# Nanobody substitutions at the surface of an ArsR-type protein

The target is an HTH arsR-type (helix-turn-helix) domain-containing protein from a Poribacteria bacterium. The site considered here is mostly helical, with some loop and strand residues, and mixes charged and nonpolar side chains.

Target sequence: MVLFLILCREECCVCELEAITGWEQSRISHQLRLLRLSGLVESRREGKYVIYFVPERIKEDELFRAIYHRAELPSEIVDKIRFVKSLRMRESGETEASRGAMANG

Starting nanobody: QVQLVESGGGLVQAGGSLRLSCAASGFTISTDLVAWYRQAPGKEREWVAAILGKRGYIKYADSVKGRFTISRDNAKNTVYLQMNSLKPEDTAVYYCYVLGDSKYWGQGTQVTVSA

Computed backbone of the complex, before any changes:
């Protein structure tokens, strides 16, 4: 549920979801697989990254809207979403080819 | 008691180098989101470099990419910012920001780059 609510707010790659949740990559990958199999989440490739998102047809569904409006993310998670996305906003509009790969930690 | 302590700021000539440190006490930063921000007089605070979560995923702002290096020493509970090829426009107060279970700002360290 948490990953779904995050992706309703902002599309993310796995590394962003790891940073936001603090979860192990295997847990995130498992839950993303379940969300994709259920049709709630889709993915697309952008350069080296796979971007996960909730499609508009799901966001516009009446049953989904009822669920989405009732569920709240902890303020800590909302803060982490804003922080992580602000980093991408400063670097958006460039491809991986023009900027090189994500730096290793 | 929870603290973030920045150090390593100072006055340096253009082309020089400085290494900033952000040492955490009272909590562990190895799994947290850590960023360096800077604020020049009369300007908005802007992020410059970040190291994210347990995997240590790193991002840089375009203005510092190739010149600044962020790193983390988990044994010392400290994040560093190595600043090379400094320019006068890098002059600012540099802040360490940690976002984990709570959010913490350091008090800031002044970096002044003279022509």
């Amino acid at each position: 549920m948490v990953l779904f609510l995050i992706l309703c707010r902002e599309e993310c790659c796995v590394c962003e979801l790891e940073a936001i949740t603090g979860w192990e990559q295997s847990r995130i990958s498992h839950q993303l697989r379940l969300l994709r199999l259920s049709g709630l989440v889709e993915s697309r490739r952008e350069g080296k990254y796979v971007i996960y998102f909730v499609p508009e047809r799901i966001k516009e569904d009446e049953l989904f809207r009822a669920i989405y409006h009732r569920a709240e993310l902890p303020s800590e998670i909302v803060d982490k979403i804003r922080f992580v996305k602000s980093l991408r906003m400063r670097e958006s509009g460039e491809t991986e080819a023009s900027r090189g790969a994500m730096a290793n930690g | 008691q929870v603290q973030l302590v920045e150090s390593g700021g100072g006055l340096v000539q253009a082309g020089g180098s400085l290494r900033l440190s952000c040492a955490a006490s009272g909590f562990t930063i190895s799994t947290d989101l850590v960023a360096w921000y800077r604020q020049a007089p009369g300007k908005e605070r802007e992020w410059v470099a970040a190291i994210l979560g347990k995997r240590g995923y790193i991002k840089y702002a375009d203005s510092v990419k190739g010149r600044f290096t962020i790193s983390r020493d988990n044994a010392k509970n400290t994040v560093y910012l190595q600043m090379n090829s400094l320019k006068p426009e890098d002059t600012a107060v540099y802040y360490c920001y940690v976002l984990g279970d709570s959010k913490y700002w350091g008090q800031g360290t002044q970096v002044t780059v003279s022509a």

Nothing was measured: all structures and outcomes come from a predictive model. Numbering runs sequentially along each chain and follows no antibody scheme. Each variant adds its substitutions to the best design so far, initially the starting nanobody, which the model cannot place reliably on the target.

## The binder's three CDR loops

Y97N + D101K leaves computed binding essentially unchanged and is not kept. CDR3 loses an aromatic ring and has one charge reversed, but the binding mode remains too uncertain to assign contacts.

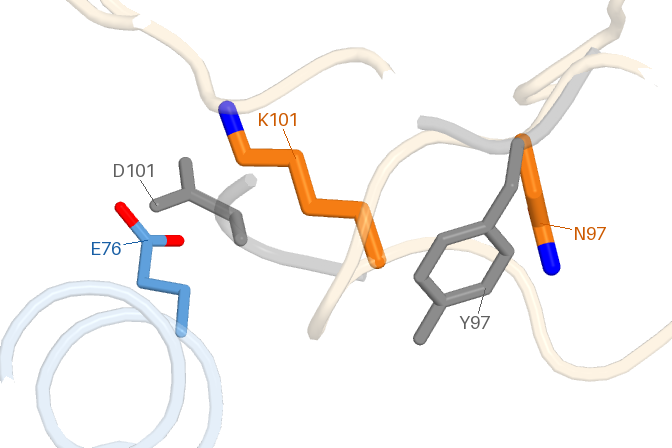
Y97N + D101K near target E76, with the old binder overlaid on the new pose (old side chains gray, new ones orange, target residues blue). Throughout, dashed lines are the polar contacts of just the one model drawn; the discussion ignores those that don't recur across predictions.

L52M + Y57I is inferior to the start by the score. CDR2 gains a flexible methionine and trades a phenol ring for a branched aliphatic group. With neither complex well defined, contacts cannot explain the decline.

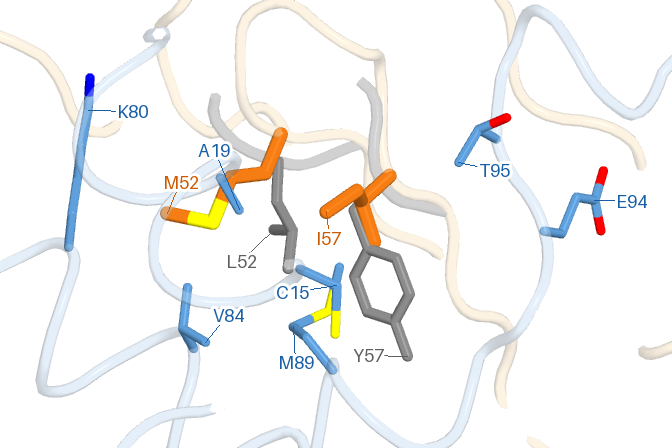
L52M + Y57I with target C15, A19, V84 and M89, the old binder overlaid on the new pose.

With A35D + K54L, computed binding goes down. Adding a carboxylate to CDR1 and removing a lysine from CDR2 makes the binder more negative, and its placement stays unresolved.

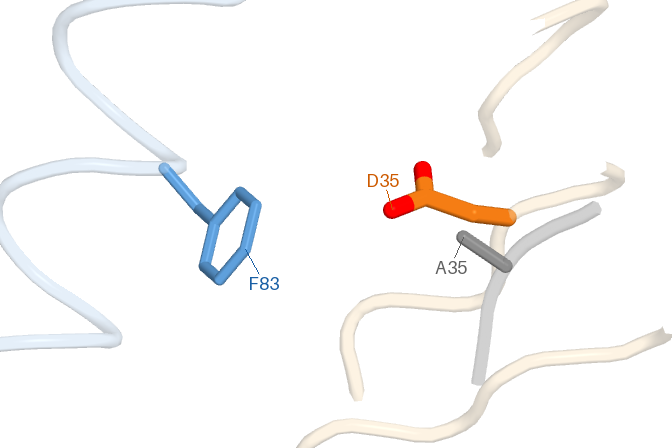
A35D beside target F83.

R55Y + Y57N is predicted to destabilize the complex. It removes a positive charge from CDR2 and moves the aromatic ring two positions along the loop, again without a dependable pose to interpret.

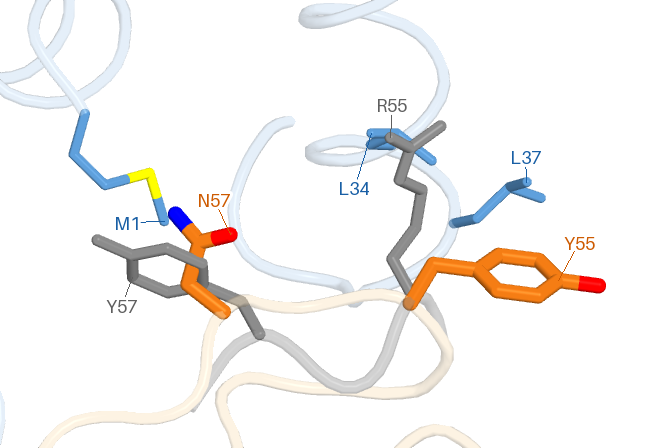
R55Y + Y57N with target M1, L34 and L37, the old binder overlaid on the new pose.

By the score, Y57R + G100N is inferior to the start. A long cation replaces the CDR2 tyrosine and an amide replaces a flexible CDR3 glycine, but neither has an identifiable partner on the target.

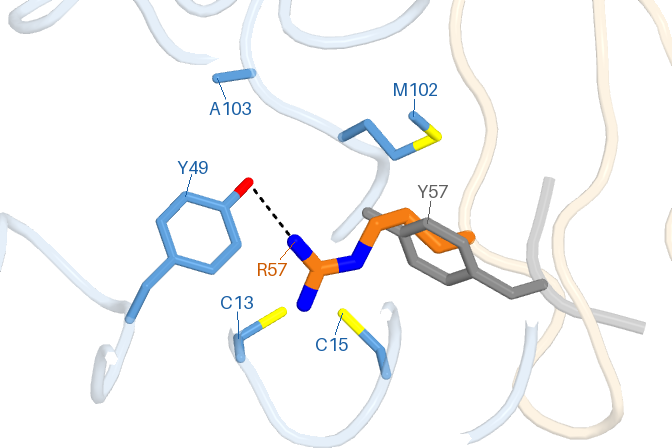
Y57R with target C13, C15 and Y49.

L33I + K103E is predicted to stabilize the complex greatly and becomes the best design so far. The nanobody now adopts a defined pose, with I33 of CDR1 resting against target K80 and F83. Isoleucine branches closer to the backbone than leucine, a shape that may better fit the phenyl ring and the lysine's aliphatic stem. Binder E103 makes no persistent contact, though it could act through overall charge or loop conformation, so neither substitution can be credited alone.

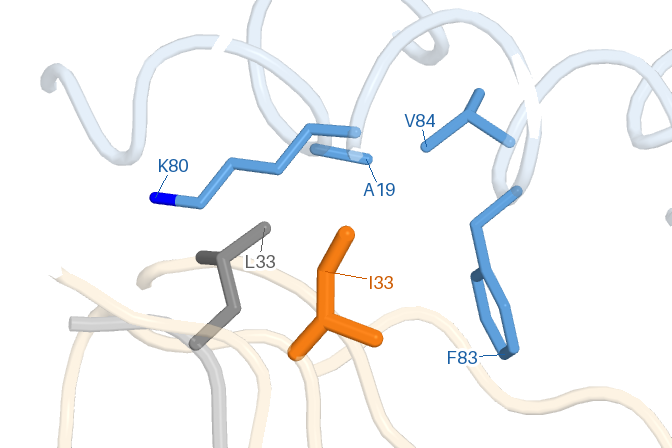
L33I with target A19, K80, F83 and V84.

## CDR2 and its neighbors around target F83 and M89

G56A + I58G sends computed binding sharply down from the new best design. Beforehand, binder G56 has no lasting contact and I58 only grazes target E94; afterward, the pose is unresolved. Such sparse contacts do not explain the loss, but relocating a glycine may change the backbone shapes open to CDR2.

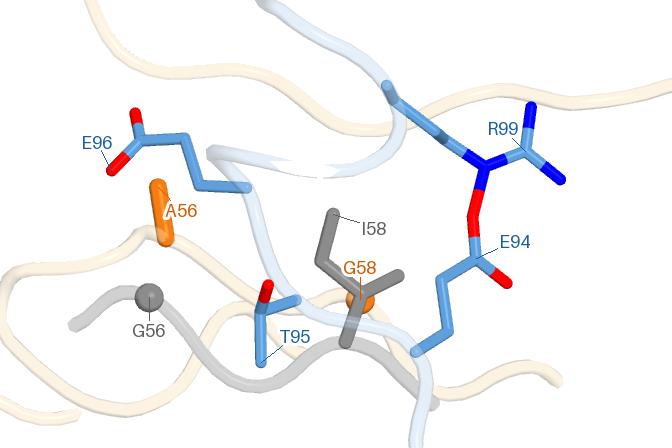
G56A + I58G overlaid on the earlier design's pose, with target E94, T95, E96 and R99.

L52N + L99I is far inferior by the score. In the best design so far, binder L52 sits against target A19, F83 and L87, while binder L99 lies along target D79 and K80. The variant has no reliable placement. A polar amide probably suits the nonpolar patch poorly, although altered branching at position 99 may also contribute.

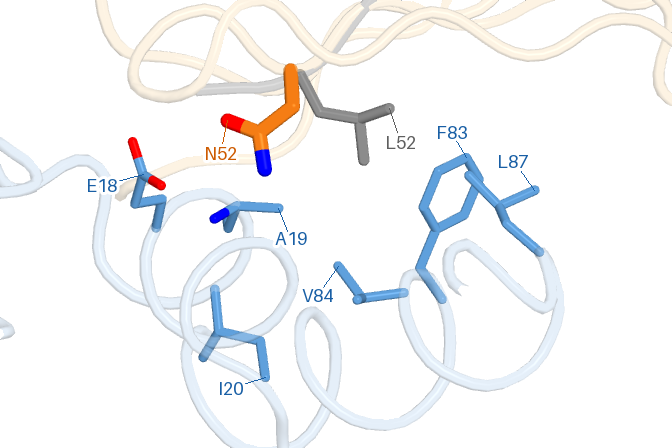
L52N overlaid on the earlier design's pose, with target A19, F83, V84 and L87.

L52F + G100N is predicted to destabilize the complex severely. The model no longer settles on a binding mode. Phenylalanine keeps position 52 hydrophobic, but its rigid ring may not fit among target A19, F83 and L87. Binder G100, which lightly brushes target E76 and K80, may also have little room for a side chain.

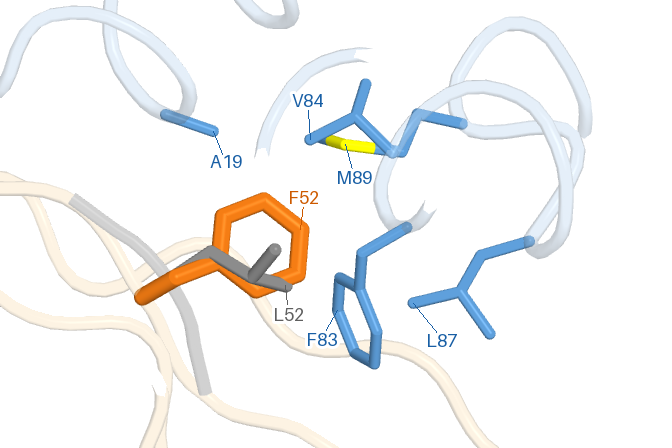
L52F with target A19, F83, L87 and M89.

Computed binding falls with I58V + K59I. Binder V58 leans on target E96, where isoleucine had only skimmed target E94, and binder I59 retains the lysine's contacts with target L87 and M89. Elsewhere, binder L52 loses contact with target F83. The shorter side chains may shift CDR2 enough to loosen its hydrophobic packing.

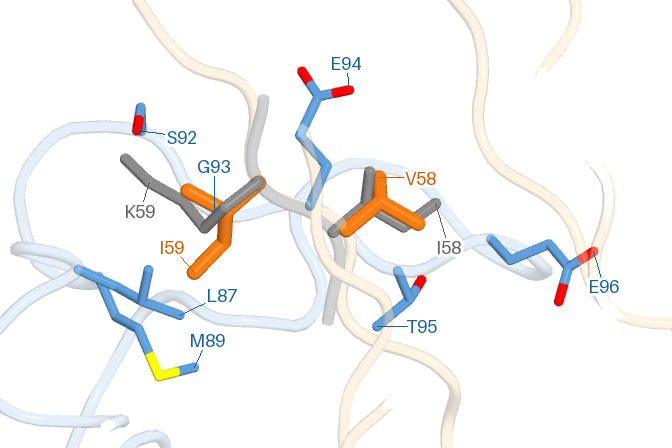
I58V + K59I with target L87, M89, E94 and E96.

A35P + Y57Q is greatly inferior by the score. In the best design so far, binder Y57 lies against target C15, E18 and M89 and hydrogen-bonds to that glutamate, while binder A35 just reaches target F83. The variant cannot be positioned with confidence. Glutamine may cover this surface less well, and proline, which lacks a backbone NH, may disturb the nanobody's local fold.

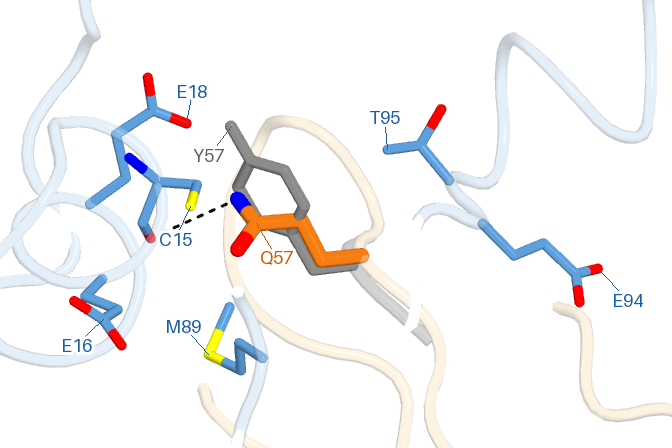
Y57Q with target C15, E18 and M89.

For G53D + Y57E, computed binding drops steeply. Binder G53 originally sits at the edge of target E18 and A19, and binder Y57 hydrogen-bonds to the same glutamate. The variant would bring two carboxylates near that acid, so charge repulsion is a plausible reason why its pose becomes undefined.

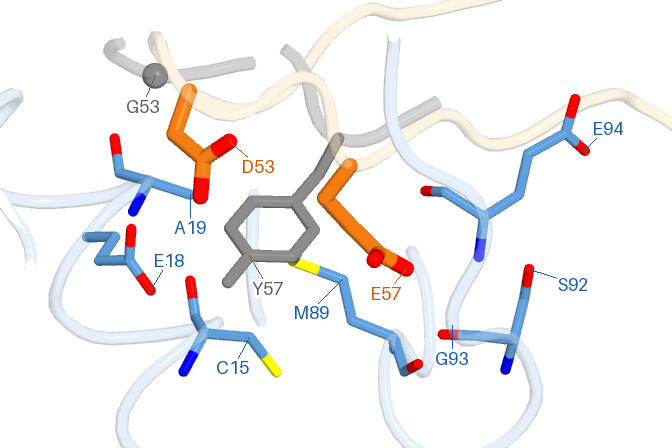
G53D + Y57E overlaid on the earlier design's pose, with target C15, E18, A19 and M89.

L52M + K59R is superior by the score and is carried forward alongside L33I + K103E. Binder M52 keeps the leucine's contacts with target A19, F83 and L87 and also reaches target M89. Binder R59 still lies against target L87 and M89, adds target G93, and hydrogen-bonds to the backbone of target M89. Its neighbor I58 now packs against target E94 and E96.

A flexible methionine may adapt well to the nonpolar patch, while arginine offers more reach and more hydrogen-bond donors than lysine. Their contributions are not separated, and L52M earlier fared poorly when paired with Y57I in the starting nanobody.

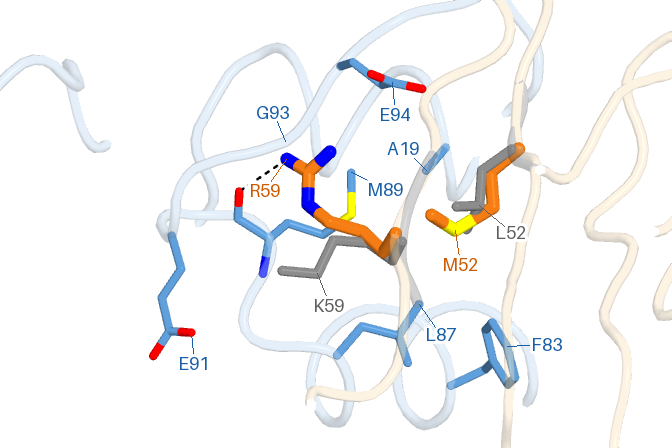
L52M + K59R with target A19, F83, L87, M89 and G93.

## CDR1, the CDR2 tip and the target's acidic rim

I51T + G53S is predicted to destabilize this updated complex strongly. Binder I51 rests on target E96, whereas T51 has no consistent partner. Binder S53 makes only glancing contact with target E18 and A19, much as glycine does. Three other interactions disappear: packing of binder K54 with target E24, packing of binder I58 with target E94, and a backbone hydrogen bond between binder G56 and target E96. Losses spread along CDR2 suggest that the loop as a whole sits differently.

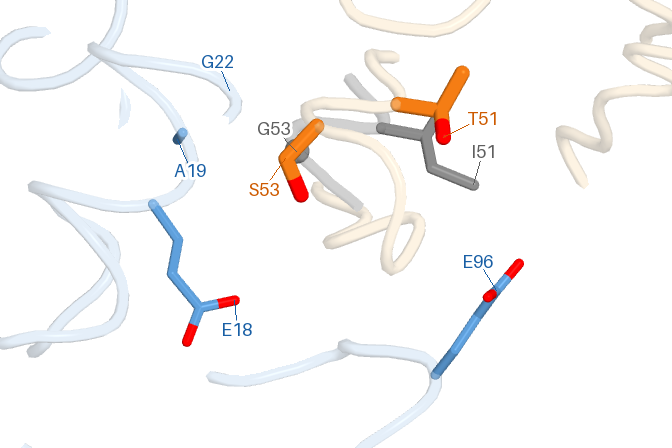
I51T + G53S with target E18, A19, G22 and E96.

D32A + I33N lowers computed binding by a wide margin. Binder D32 has no regular contact to lose, but I33 lies against target K80 and F83, and the variant has no well-defined pose. Putting an amide beside the phenyl ring is the likelier cause, although a structural role for the aspartate cannot be excluded.

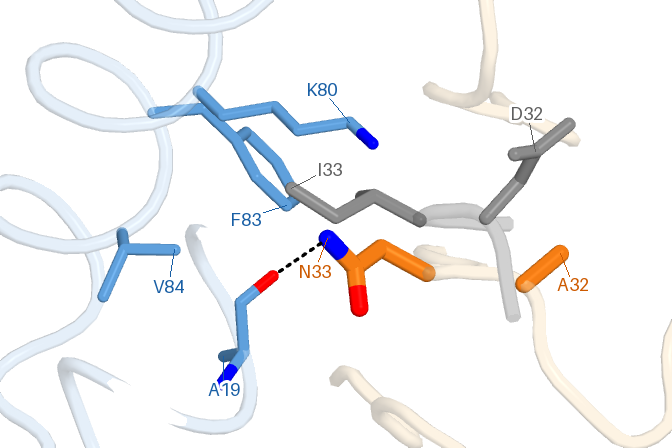
D32A + I33N with target A19, K80, F83 and V84.

By the score, M52Y + G53I is far inferior to the best design so far. Binder M52 fits among target A19, F83, L87 and M89, with binder G53 skirting target E18, A19 and G22. Enlarging both leaves the placement uncertain, probably through crowding. This agrees with the earlier variants carrying a ring at position 52 or a side chain at position 53.

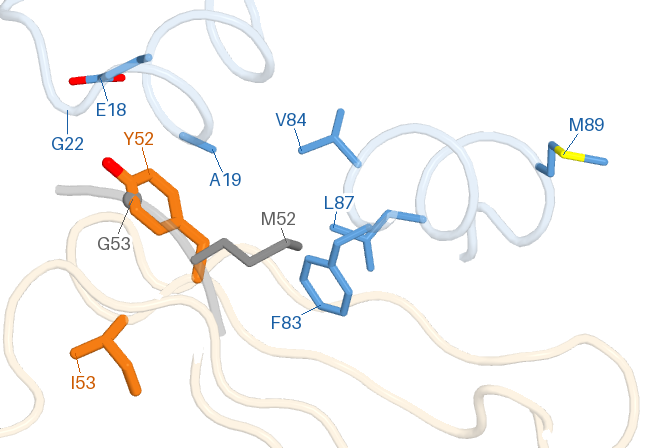
M52Y + G53I with target E18, A19, G22, F83, L87 and M89.

With K54R + Y57I, computed binding goes up, and both substitutions are kept. Binder R54 still lies against target E24 but lacks the lysine's salt bridge. Binder I57 retains contact with target C15 and E18, giving up the tyrosine's hydrogen bond and its contacts with target M89 and T95. The pose shifts: binder I51 leaves target E96, and binder G56 and I58 lose their backbone hydrogen bonds to target E96 and E94, respectively.

These losses do not explain the improvement, though the shifted pose may fit better overall. Y57I also appeared in an inferior variant of the starting nanobody, so its value may depend on the surrounding sequence.

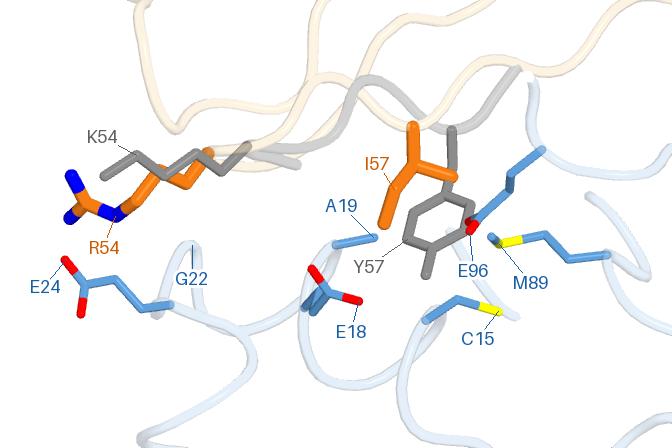
K54R + Y57I with target C15, E18, E24, M89 and E96.

## The complete interface

The best design overall carries L33I + L52M + K54R + Y57I + K59R + K103E. It is far superior to the start by the score, and its interface is predicted with moderate confidence.

Final sequence: QVQLVESGGGLVQAGGSLRLSCAASGFTISTDIVAWYRQAPGKEREWVAAIMGRRGIIRYADSVKGRFTISRDNAKNTVYLQMNSLKPEDTAVYYCYVLGDSEYWGQGTQVTVSA

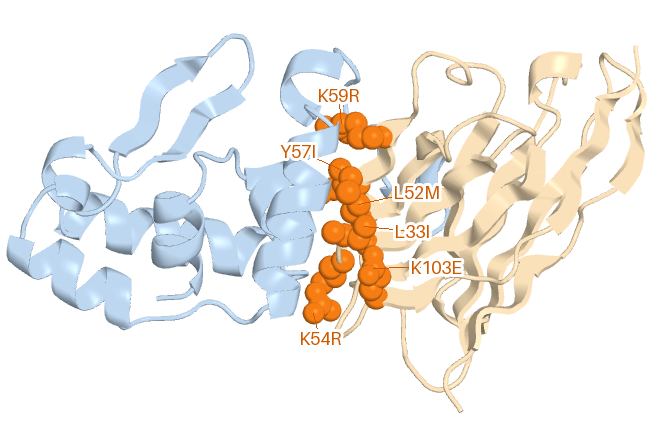
The whole final complex, with the target in pale blue, the binder in pale orange and side chains that differ from the start as orange spheres.

The predictions favor a binder that covers target A19, F83, L87 and M89 with nonpolar side chains. Binder I33, A35, A50, M52 and Y97 surround target F83, framework W47 meets target L87, and binder L99 lies along target D79 and K80. The preferred choices are isoleucine at position 33, a flexible, nonaromatic hydrophobe at 52, and a long basic residue at 59, where arginine contacts target M89.

At the acidic rim, the predictions favor a basic CDR2 tip: binder R54 lies against target E24, and binder R55 forms a salt bridge with target E18. Position 57 suits a side chain that can pack against target C15 and E18, such as the final isoleucine. Binder D101 remains close to the like-charged target E76, although the one variant reversing that charge, made before a pose emerged, brings no gain.

Because all substitutions come in pairs, preferences at single positions are inferences. Within that limit, the predictions favor keeping glycine at binder positions 53, 56 and 100, and avoiding polar amides at 33 and 52, aromatic rings at 52, proline or aspartate at 35, and acidic side chains facing target E18.